The nanobody covered a surface of its target where a helix lies beside an exposed β-strand, with hydrophobic side chains between them and polar ones around the rim. The target was an HPF/RaiA family ribosome-associated protein from an Acidobacteriota bacterium, possibly a single domain of it. All structures and binding changes described here were computed, and none was measured.

Target sequence: MGVSIELQNLGDAQLCREITAQVEHALSDRRGAWRVSIAASRASENWEMRIEGPHGFERSYSLAGSAGEHQPEAIRRLIAQLVPPNRLP

Starting nanobody: QVQLQESGGGLVQAGGSLRLSCAGSGRTSSIQTVAWFRQAPGKEREFVSSIILDVDFPVYRDSVKGRFTIARDNAANAVYLQMNSLKPEDTAVYYCAANDEGFDFDYWGQGTQVTVSS

In silico complex, binder last:
């Protein structure tokens, strides 16, 4: 499993551990190396997310609304939908 | 089982606004996520925005953040995309898509053309 996760300024350590586990779960059956970074913005209530993967896959997203209060499972569902199984370049 | 219909596309000058709507019919109670994708001629279809319905969780591709807003309208069983500060590079066919259980978007609308003139 090639999943690397970086979380910045998202709150307490337990929330970060849960988000990490959910992101790893969402990408556990995807081929190749994946990197996910999520950071809270000082300028807004949004979290900024970047997903990188094989064959130059790179996407950046803004998670709006009450993203800082969303459950880690919602983050898992989001990532699973953004990186479907059998992703090809 | 689920049918999606886009509306609200058209021609607009740069800096203008449009509101797209995605109306759902059929067995919509199982839908988890509604998303907007767009495809410009000669390009691959790309994600624009989505909303996870049960937790009201909007997500935006970075290139549209601050300009586009996705929201649900429960009374109309619809999701809309408010597009402000439009740029010529936003010109594309915009598609509404929905996901019910898996990781793929299984339901797609026919698309609505958005053209932004400079």
């Amino acid at each position: 499993m090639g999943v690397s996760i970086e979380l910045q300024n998202l709150g307490d350590a337990q929330l970060c551990r849960e988000i990490t586990a959910q992101v790893e779960h969402a990408l556990s059956d995807r081929r190749g190396a994946w990197r996910v970074s999520i950071a809270a913005s000082r300028a807004s209530e949004n979290w900024e997310m970047r997903i990188e993967g094989p064959h130059g896959f790179e996407r950046s997203y803004s998670l709006a609304g009450s993203a800082g209060e969303h459950q880690p499972e919602a983050i898992r569902r989001l990532i699973a939908q953004l990186v479907p199984p059998n992703r090809l370049p | 089982q689920v049918q999606l219909q886009e509306s609200g596309g058209g021609l607009v000058q740069a800096g203008g606004s449009l509101r797209l709507s995605c109306a759902g019919s059929g067995r919509t109670s199982s839908i988890q996520t509604v998303a907007w994708f767009r495809q410009a001629p000669g390009k691959e279809r790309e994600f624009v925005s989505s909303i996870i319905l049960d937790v009201d969780f909007p997500v935006y591709r970075d290139s549209v953040k601050g300009r586009f807003t996705i929201a649900r309208d429960n009374a109309a069983n619809a999701v809309y995309l408010q597009m402000n500060s439009l740029k010529p590079e936003d010109t594309a066919v915009y598609y509404c898509a929905a996901n019910d259980e898996g990781f793929d978007f299984d339901y797609w609308g026919q698309g609505t053309q958005v053209t932004v003139s400079s």

Numbering ran sequentially along each chain rather than by an antibody scheme, and every swap was in the binder. At the start, binder residues Pro58, Tyr60 and Asp62 made backbone hydrogen bonds along the target's strand, while CDR2 side chains reached across to the helix. Each mutant was made from the best design so far and compared with it.

Alanine in place of Asp54, in CDR2, was predicted to destabilize the complex greatly. The aspartate had formed a salt bridge with Arg77 on the target's helix, which a methyl group cannot do. No reliable binding arrangement emerged, suggesting that the charge pair helped anchor the loop.

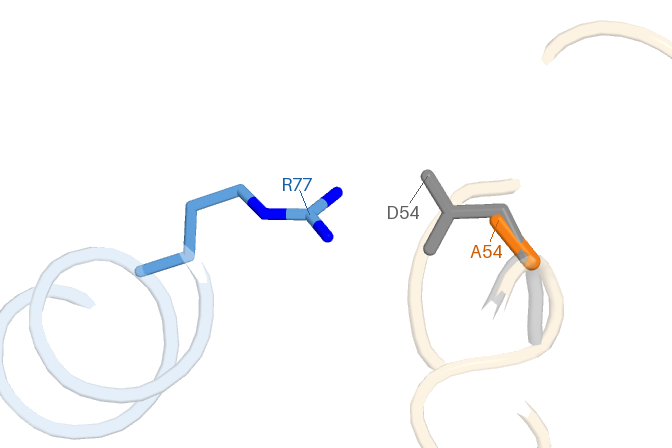
Alanine in place of Asp54, overlaid on the earlier pose near target Arg77, with the old side chain gray, the new one orange and the target blue. In every panel, a dashed line is a polar contact in that particular model; the discussion ignores those that don't recur across predictions.

A mutant with aspartate in place of Ile52, serines in place of Val55 and Asp56, and valine in place of Asp104 was expected to hurt badly. Only Ile52 had made substantial contact, against target Leu78. A charge beside that leucine was a plausible cause, but the mutant could not be placed with confidence and no swap was isolated.

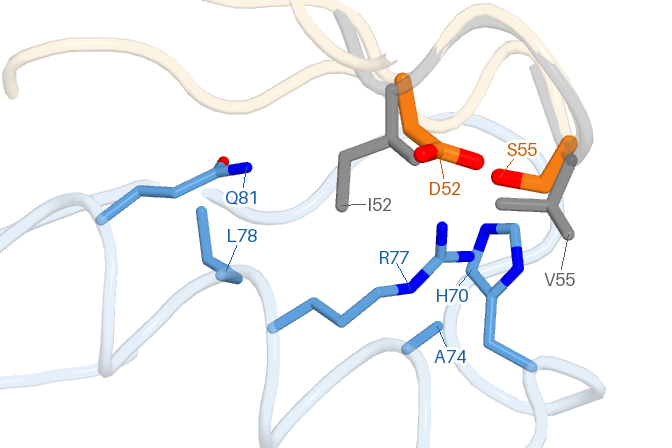
Serine in place of Val55 and aspartate in place of Ile52, overlaid near target Ala74, Arg77 and Leu78.

Methionine in place of Ile52 was predicted to stabilize the complex greatly. Where isoleucine had rested on target Leu78, methionine also reached Ala74 and Arg77. Its longer, unbranched side chain probably fitted more closely along the helix. This mutant became the best design so far.

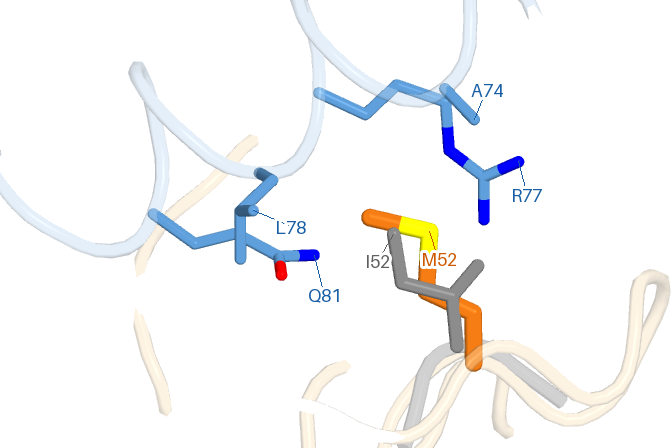
Methionine in place of Ile52, with target Ala74, Arg77, Leu78 and Gln81.

Isoleucine in place of Val55, lysine in place of Phe57, glycine in place of Pro58 and tryptophan in place of Phe105 were together expected to hurt severely. Phe57 had sat among target Leu63, His70, Ala74, Ile75 and Leu78, and Pro58 against Ala64. The pose became uncertain, perhaps because lysine brought charge into a largely hydrophobic site or glycine loosened the loop.

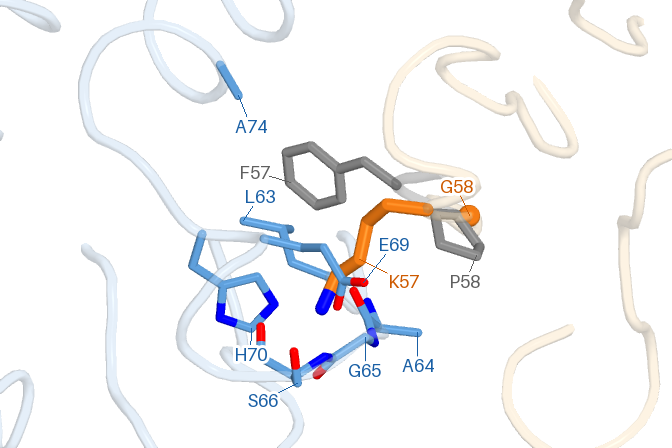
Lysine in place of Phe57 and glycine in place of Pro58, overlaid near target Leu63, Ala64 and His70.

With serine in place of Thr33, tyrosine in place of Val55, tryptophan in place of Asp104 and tyrosine in place of Phe105, the complex was predicted to be strongly destabilized. Thr33, in CDR1, had hydrogen-bonded to target Gln81 and lain against it, while the others made little or no contact. Without a dependable pose, the contacts did not explain the loss.

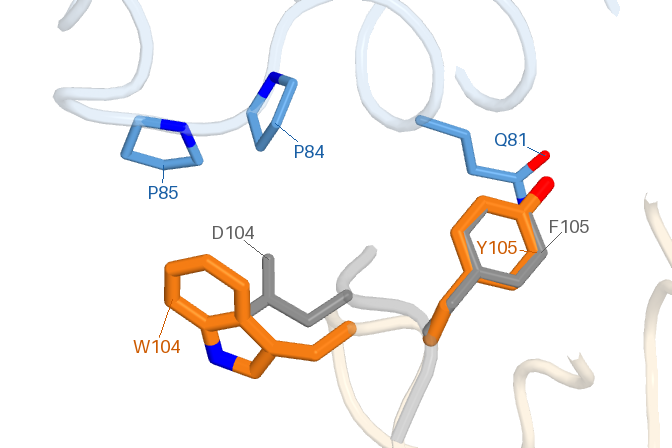
Tryptophan in place of Asp104 and tyrosine in place of Phe105, overlaid near target Gln81, Pro84 and Pro85.

Tyrosine in place of Thr33, histidines in place of Phe57 and Phe103, and threonine in place of Phe105 were expected to hurt considerably. Phe103, in CDR3, had covered target Arg77, Ala80 and Gln81. No convincing pose remained. More polar rings at 57 and 103, or crowding at 33, could have been responsible.

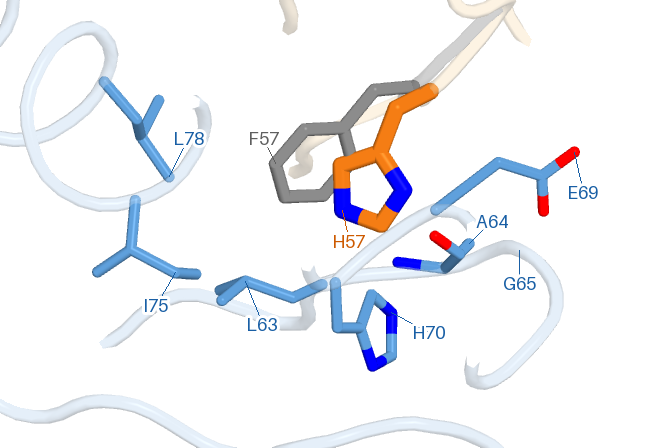
Histidine in place of Phe57, overlaid near target Leu63, His70, Ile75 and Leu78.

Glycine in place of Ser50, methionine in place of Phe57, isoleucine in place of Val59 and tyrosine in place of Phe105 were predicted to stabilize the complex. Position 50 lost its faint contact with target Leu78. Met57 kept target Leu63, His70 and Ile75 but released Ala74 and Leu78, and Ile59 lay on target Tyr61 and Leu78 as valine had.

Whereas Phe105 had only grazed target Gln81, Tyr105 hydrogen-bonded to it, and binder Asn99 now did too. Binder Gln32 gained a hydrogen bond to target Arg77, and binder Val55 settled against target Ala74. The added polar contacts may have helped, though no single swap could be credited. All four were carried forward in the new best design so far.

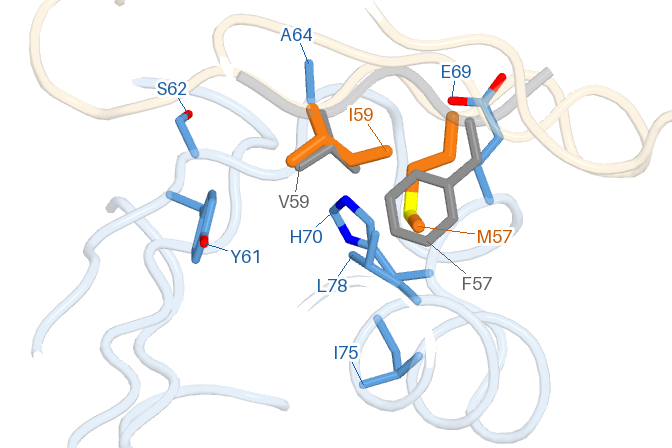
Methionine in place of Phe57 and isoleucine in place of Val59, with target Tyr61, His70, Ile75 and Leu78.

Valine in place of Ile59 left predicted stability essentially unchanged. Both side chains lay against target Tyr61 and Leu78, so isoleucine's extra carbon probably contributed little to the preceding gain. Ile59 was retained.

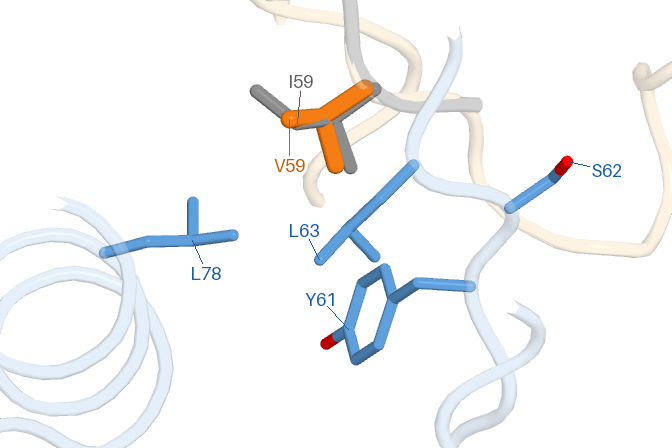
Valine in place of Ile59, with target Tyr61, Leu63 and Leu78.

Methionine in place of Pro58 was expected neither to help nor to hurt, and was not kept. It preserved both the packing against target Ala64 and the hydrogen bond to it, which ran between backbones and needed no particular side chain. Extra packing by binder Met57 and Ile59 brought no evident benefit.

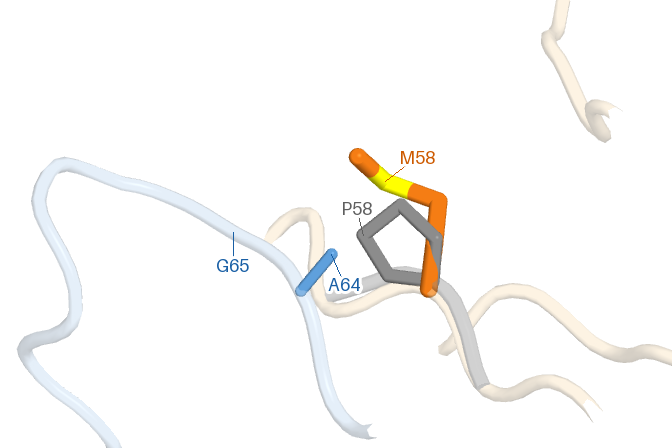
Methionine in place of Pro58, with target Ala64 and Gly65.

A mutant carrying arginine in place of Gln32, lysine in place of Thr33, glutamine in place of Gly102 and isoleucine in place of Phe103 was predicted to destabilize the complex sharply. Gln32 and Thr33 had hydrogen-bonded to target Arg77 and Gln81, respectively, and Phe103 had covered Ala80 and Pro85. The docking was unresolved, but new positive charges near that arginine may have been repelled.

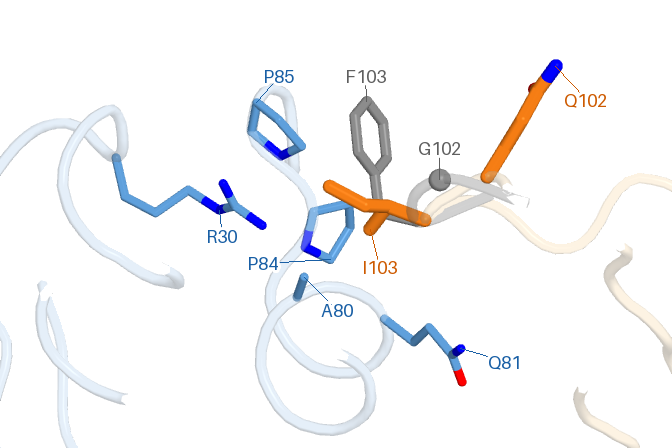
Isoleucine in place of Phe103 and glutamine in place of Gly102, overlaid near target Ala80, Gln81 and Pro85.

Restoring isoleucine in place of Met52, phenylalanine in place of Met57, valine in place of Ile59 and phenylalanine in place of Tyr105 was expected to hurt greatly. Position 52 no longer reached target Arg77, and Phe105 touched target Gln81 without a hydrogen bond. Binder Gln32 and Val55 also lost their contacts with the helix. Phe57 kept methionine's partners and Val59 had been neutral alone, so 52 and 105 were the likelier causes.

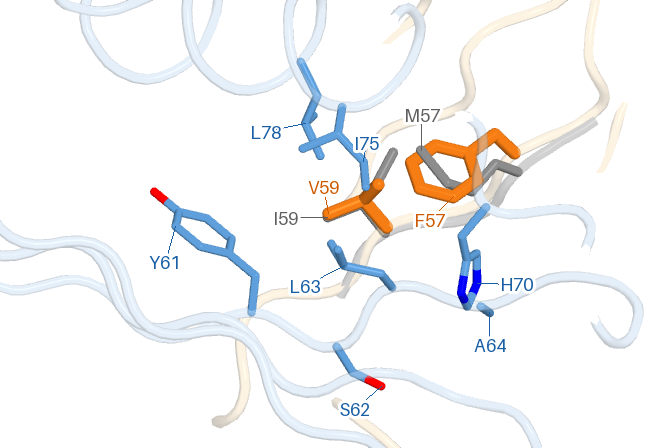
Phenylalanine in place of Met57 and valine in place of Ile59, with target Tyr61, Leu63, His70 and Ile75.

Isoleucine in place of Thr33 was predicted to destabilize the complex markedly. It lay against target Gln81 but lacked threonine's hydroxyl for a hydrogen bond, and binder Tyr105 lost its bond to that glutamine too. Hydrophobic contact apparently could not replace polar partners for this amide.

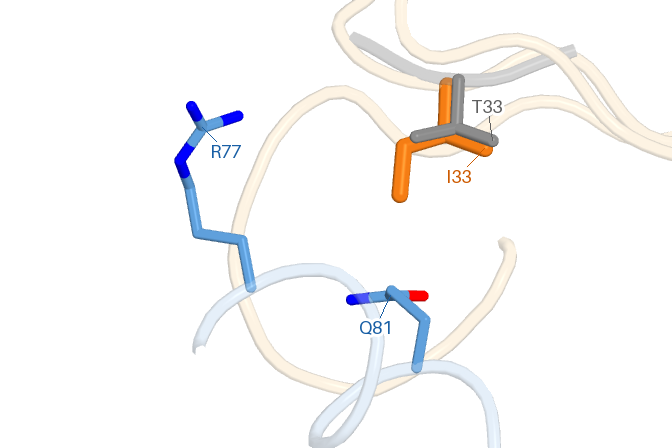
Isoleucine in place of Thr33, with target Arg77 and Gln81.

Threonine in place of Ile59 was expected to hurt a great deal. The isoleucine had rested on target Tyr61 and Leu78, and the mutant had no well-defined pose. Threonine is about the size of the tolerated valine, so its hydroxyl was the probable liability in this hydrophobic patch.

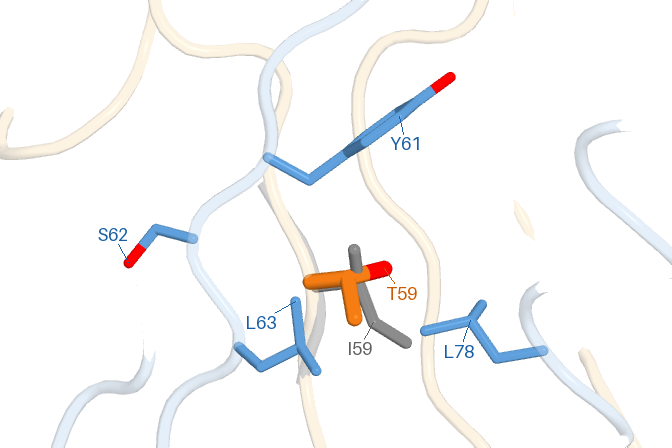
Threonine in place of Ile59, overlaid near target Tyr61, Leu63 and Leu78.

With leucine in place of Pro58, predicted stability hardly moved. Like methionine, leucine preserved the backbone bond and packing with target Ala64, and additional contacts by binder Met57 and Ile59 again made no clear difference. Proline stayed.

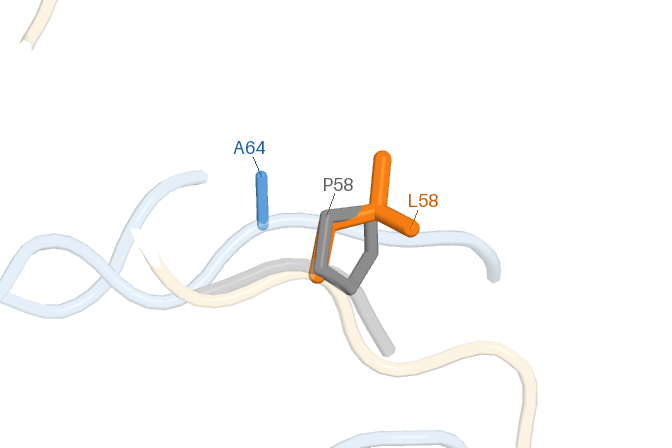
Leucine in place of Pro58, with target Ala64.

Isoleucine in place of Met52, valine in place of Ile59, alanine in place of Asn99 and phenylalanine in place of Tyr105 were predicted to destabilize the complex severely. The swaps removed the CDR3 groups that had hydrogen-bonded to target Gln81, along with methionine's reach along the helix. Either loss could have contributed, and no trustworthy pose was found.

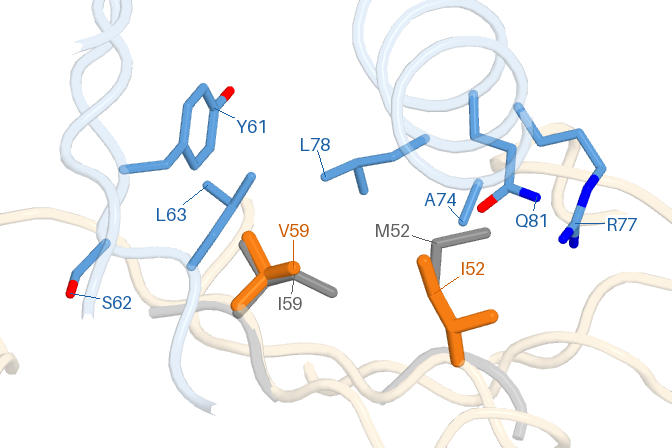
Isoleucine in place of Met52 and valine in place of Ile59, overlaid near target Tyr61, Arg77 and Leu78.

Tyrosine in place of Asp54 was expected to hurt heavily. The salt bridge to target Arg77 vanished, and the ring found no lasting partner. The binder shifted, separating its Met57 from target Ile75 and its Asn99 from target Gln81. Together with the alanine mutant, this pointed to a need for negative charge here.

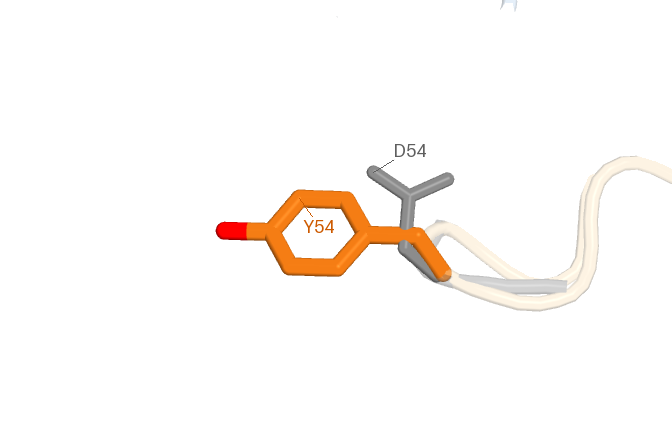
Tyrosine in place of Asp54, with the old binder laid onto the new pose and no target residue close enough to draw.

Combining leucines in place of Met52 and Asp54, phenylalanine in place of Met57 and histidine in place of Glu101 was predicted to destabilize the complex greatly. Both methionines had been packed against the target, whereas Glu101 had no consistent contact. The pose was indeterminate, and losing the salt bridge to target Arg77 might have been enough to explain the result.

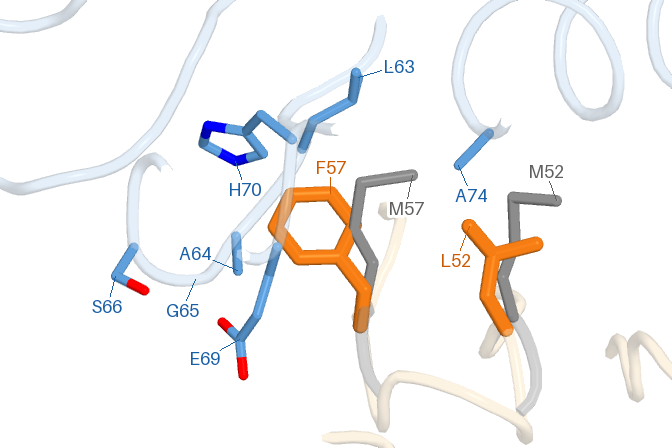
Phenylalanine in place of Met57 and leucine in place of Met52, overlaid near target Leu63, His70 and Ala74.

Leucine in place of Val55, valines in place of Pro58 and Ile59, and tryptophan in place of Tyr105 were expected to hurt. The CDR2 positions kept their partners, but Trp105 lay on target Gln81 without hydrogen-bonding to it. Binder Met57 left target Ile75, and binder Phe103 left target Pro85. The missing hydrogen bond was one possible cause among these changes.

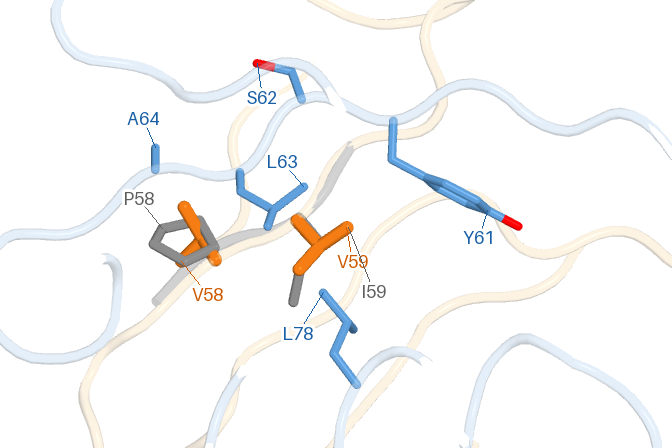
Valines in place of Ile59 and Pro58, with target Tyr61, Leu63, Ala64 and Leu78.

Glutamate in place of Met52 was predicted to destabilize the complex profoundly, and no credible pose remained. Methionine had lain across target Ala74, Arg77 and Leu78. Despite the nearby arginine, a carboxylate was probably too costly to bury against the nonpolar part of this site.

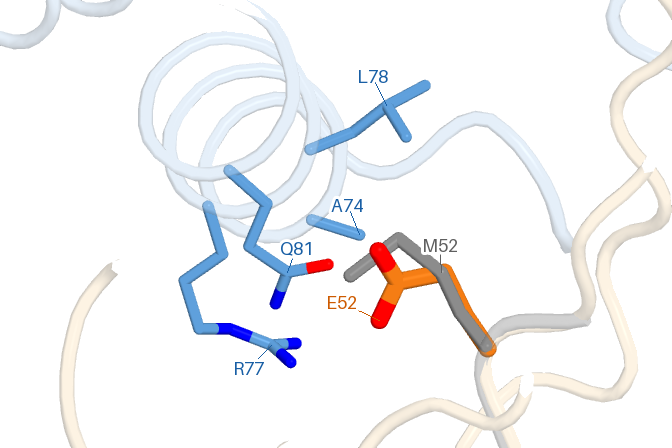
Glutamate in place of Met52, overlaid near target Ala74, Arg77 and Leu78.

The best design overall carried Gly50, Met52, Met57, Ile59 and Tyr105. Its interface was modelled with confidence, and its complex was predicted to be far more stable than the starting one.

Final nanobody: QVQLQESGGGLVQAGGSLRLSCAGSGRTSSIQTVAWFRQAPGKEREFVSGIMLDVDMPIYRDSVKGRFTIARDNAANAVYLQMNSLKPEDTAVYYCAANDEGFDYDYWGQGTQVTVSS

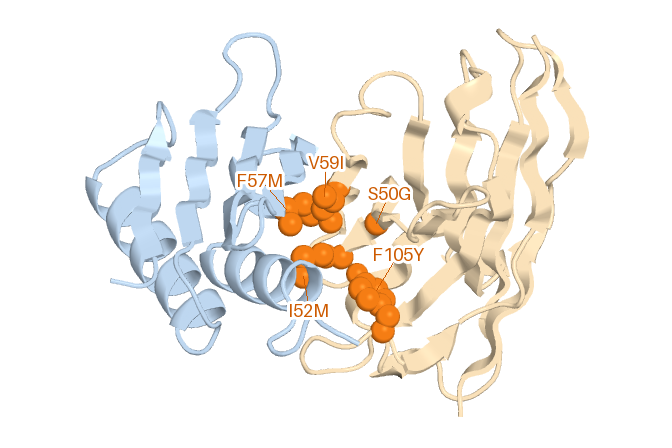
The whole final complex, with the target pale blue, the binder pale orange and side chains that differ from the start as orange spheres.

The predictions favored a hydrophobic CDR2 core with specific polar partners along the target's helix. The core called for methionine at binder position 52, across target Ala74, Arg77 and Leu78, and isoleucine or valine at 59, against target Tyr61 and Leu78. Methionine at 57 covered target Leu63, His70 and Ile75, although its advantage over phenylalanine was never isolated. Position 58 accepted proline, methionine or leucine while the backbone paired with the target's strand.

Target Arg77 was best matched by binder Asp54, and target Gln81 by the hydrogen-bonding side chains of binder Thr33, Asn99 and Tyr105, of which only Thr33 was tested alone. The predictions argued against a negative charge at 52, a hydroxyl at 59, an uncharged residue at 54, and trading the hydrogen bonds to target Gln81 for hydrophobic contact.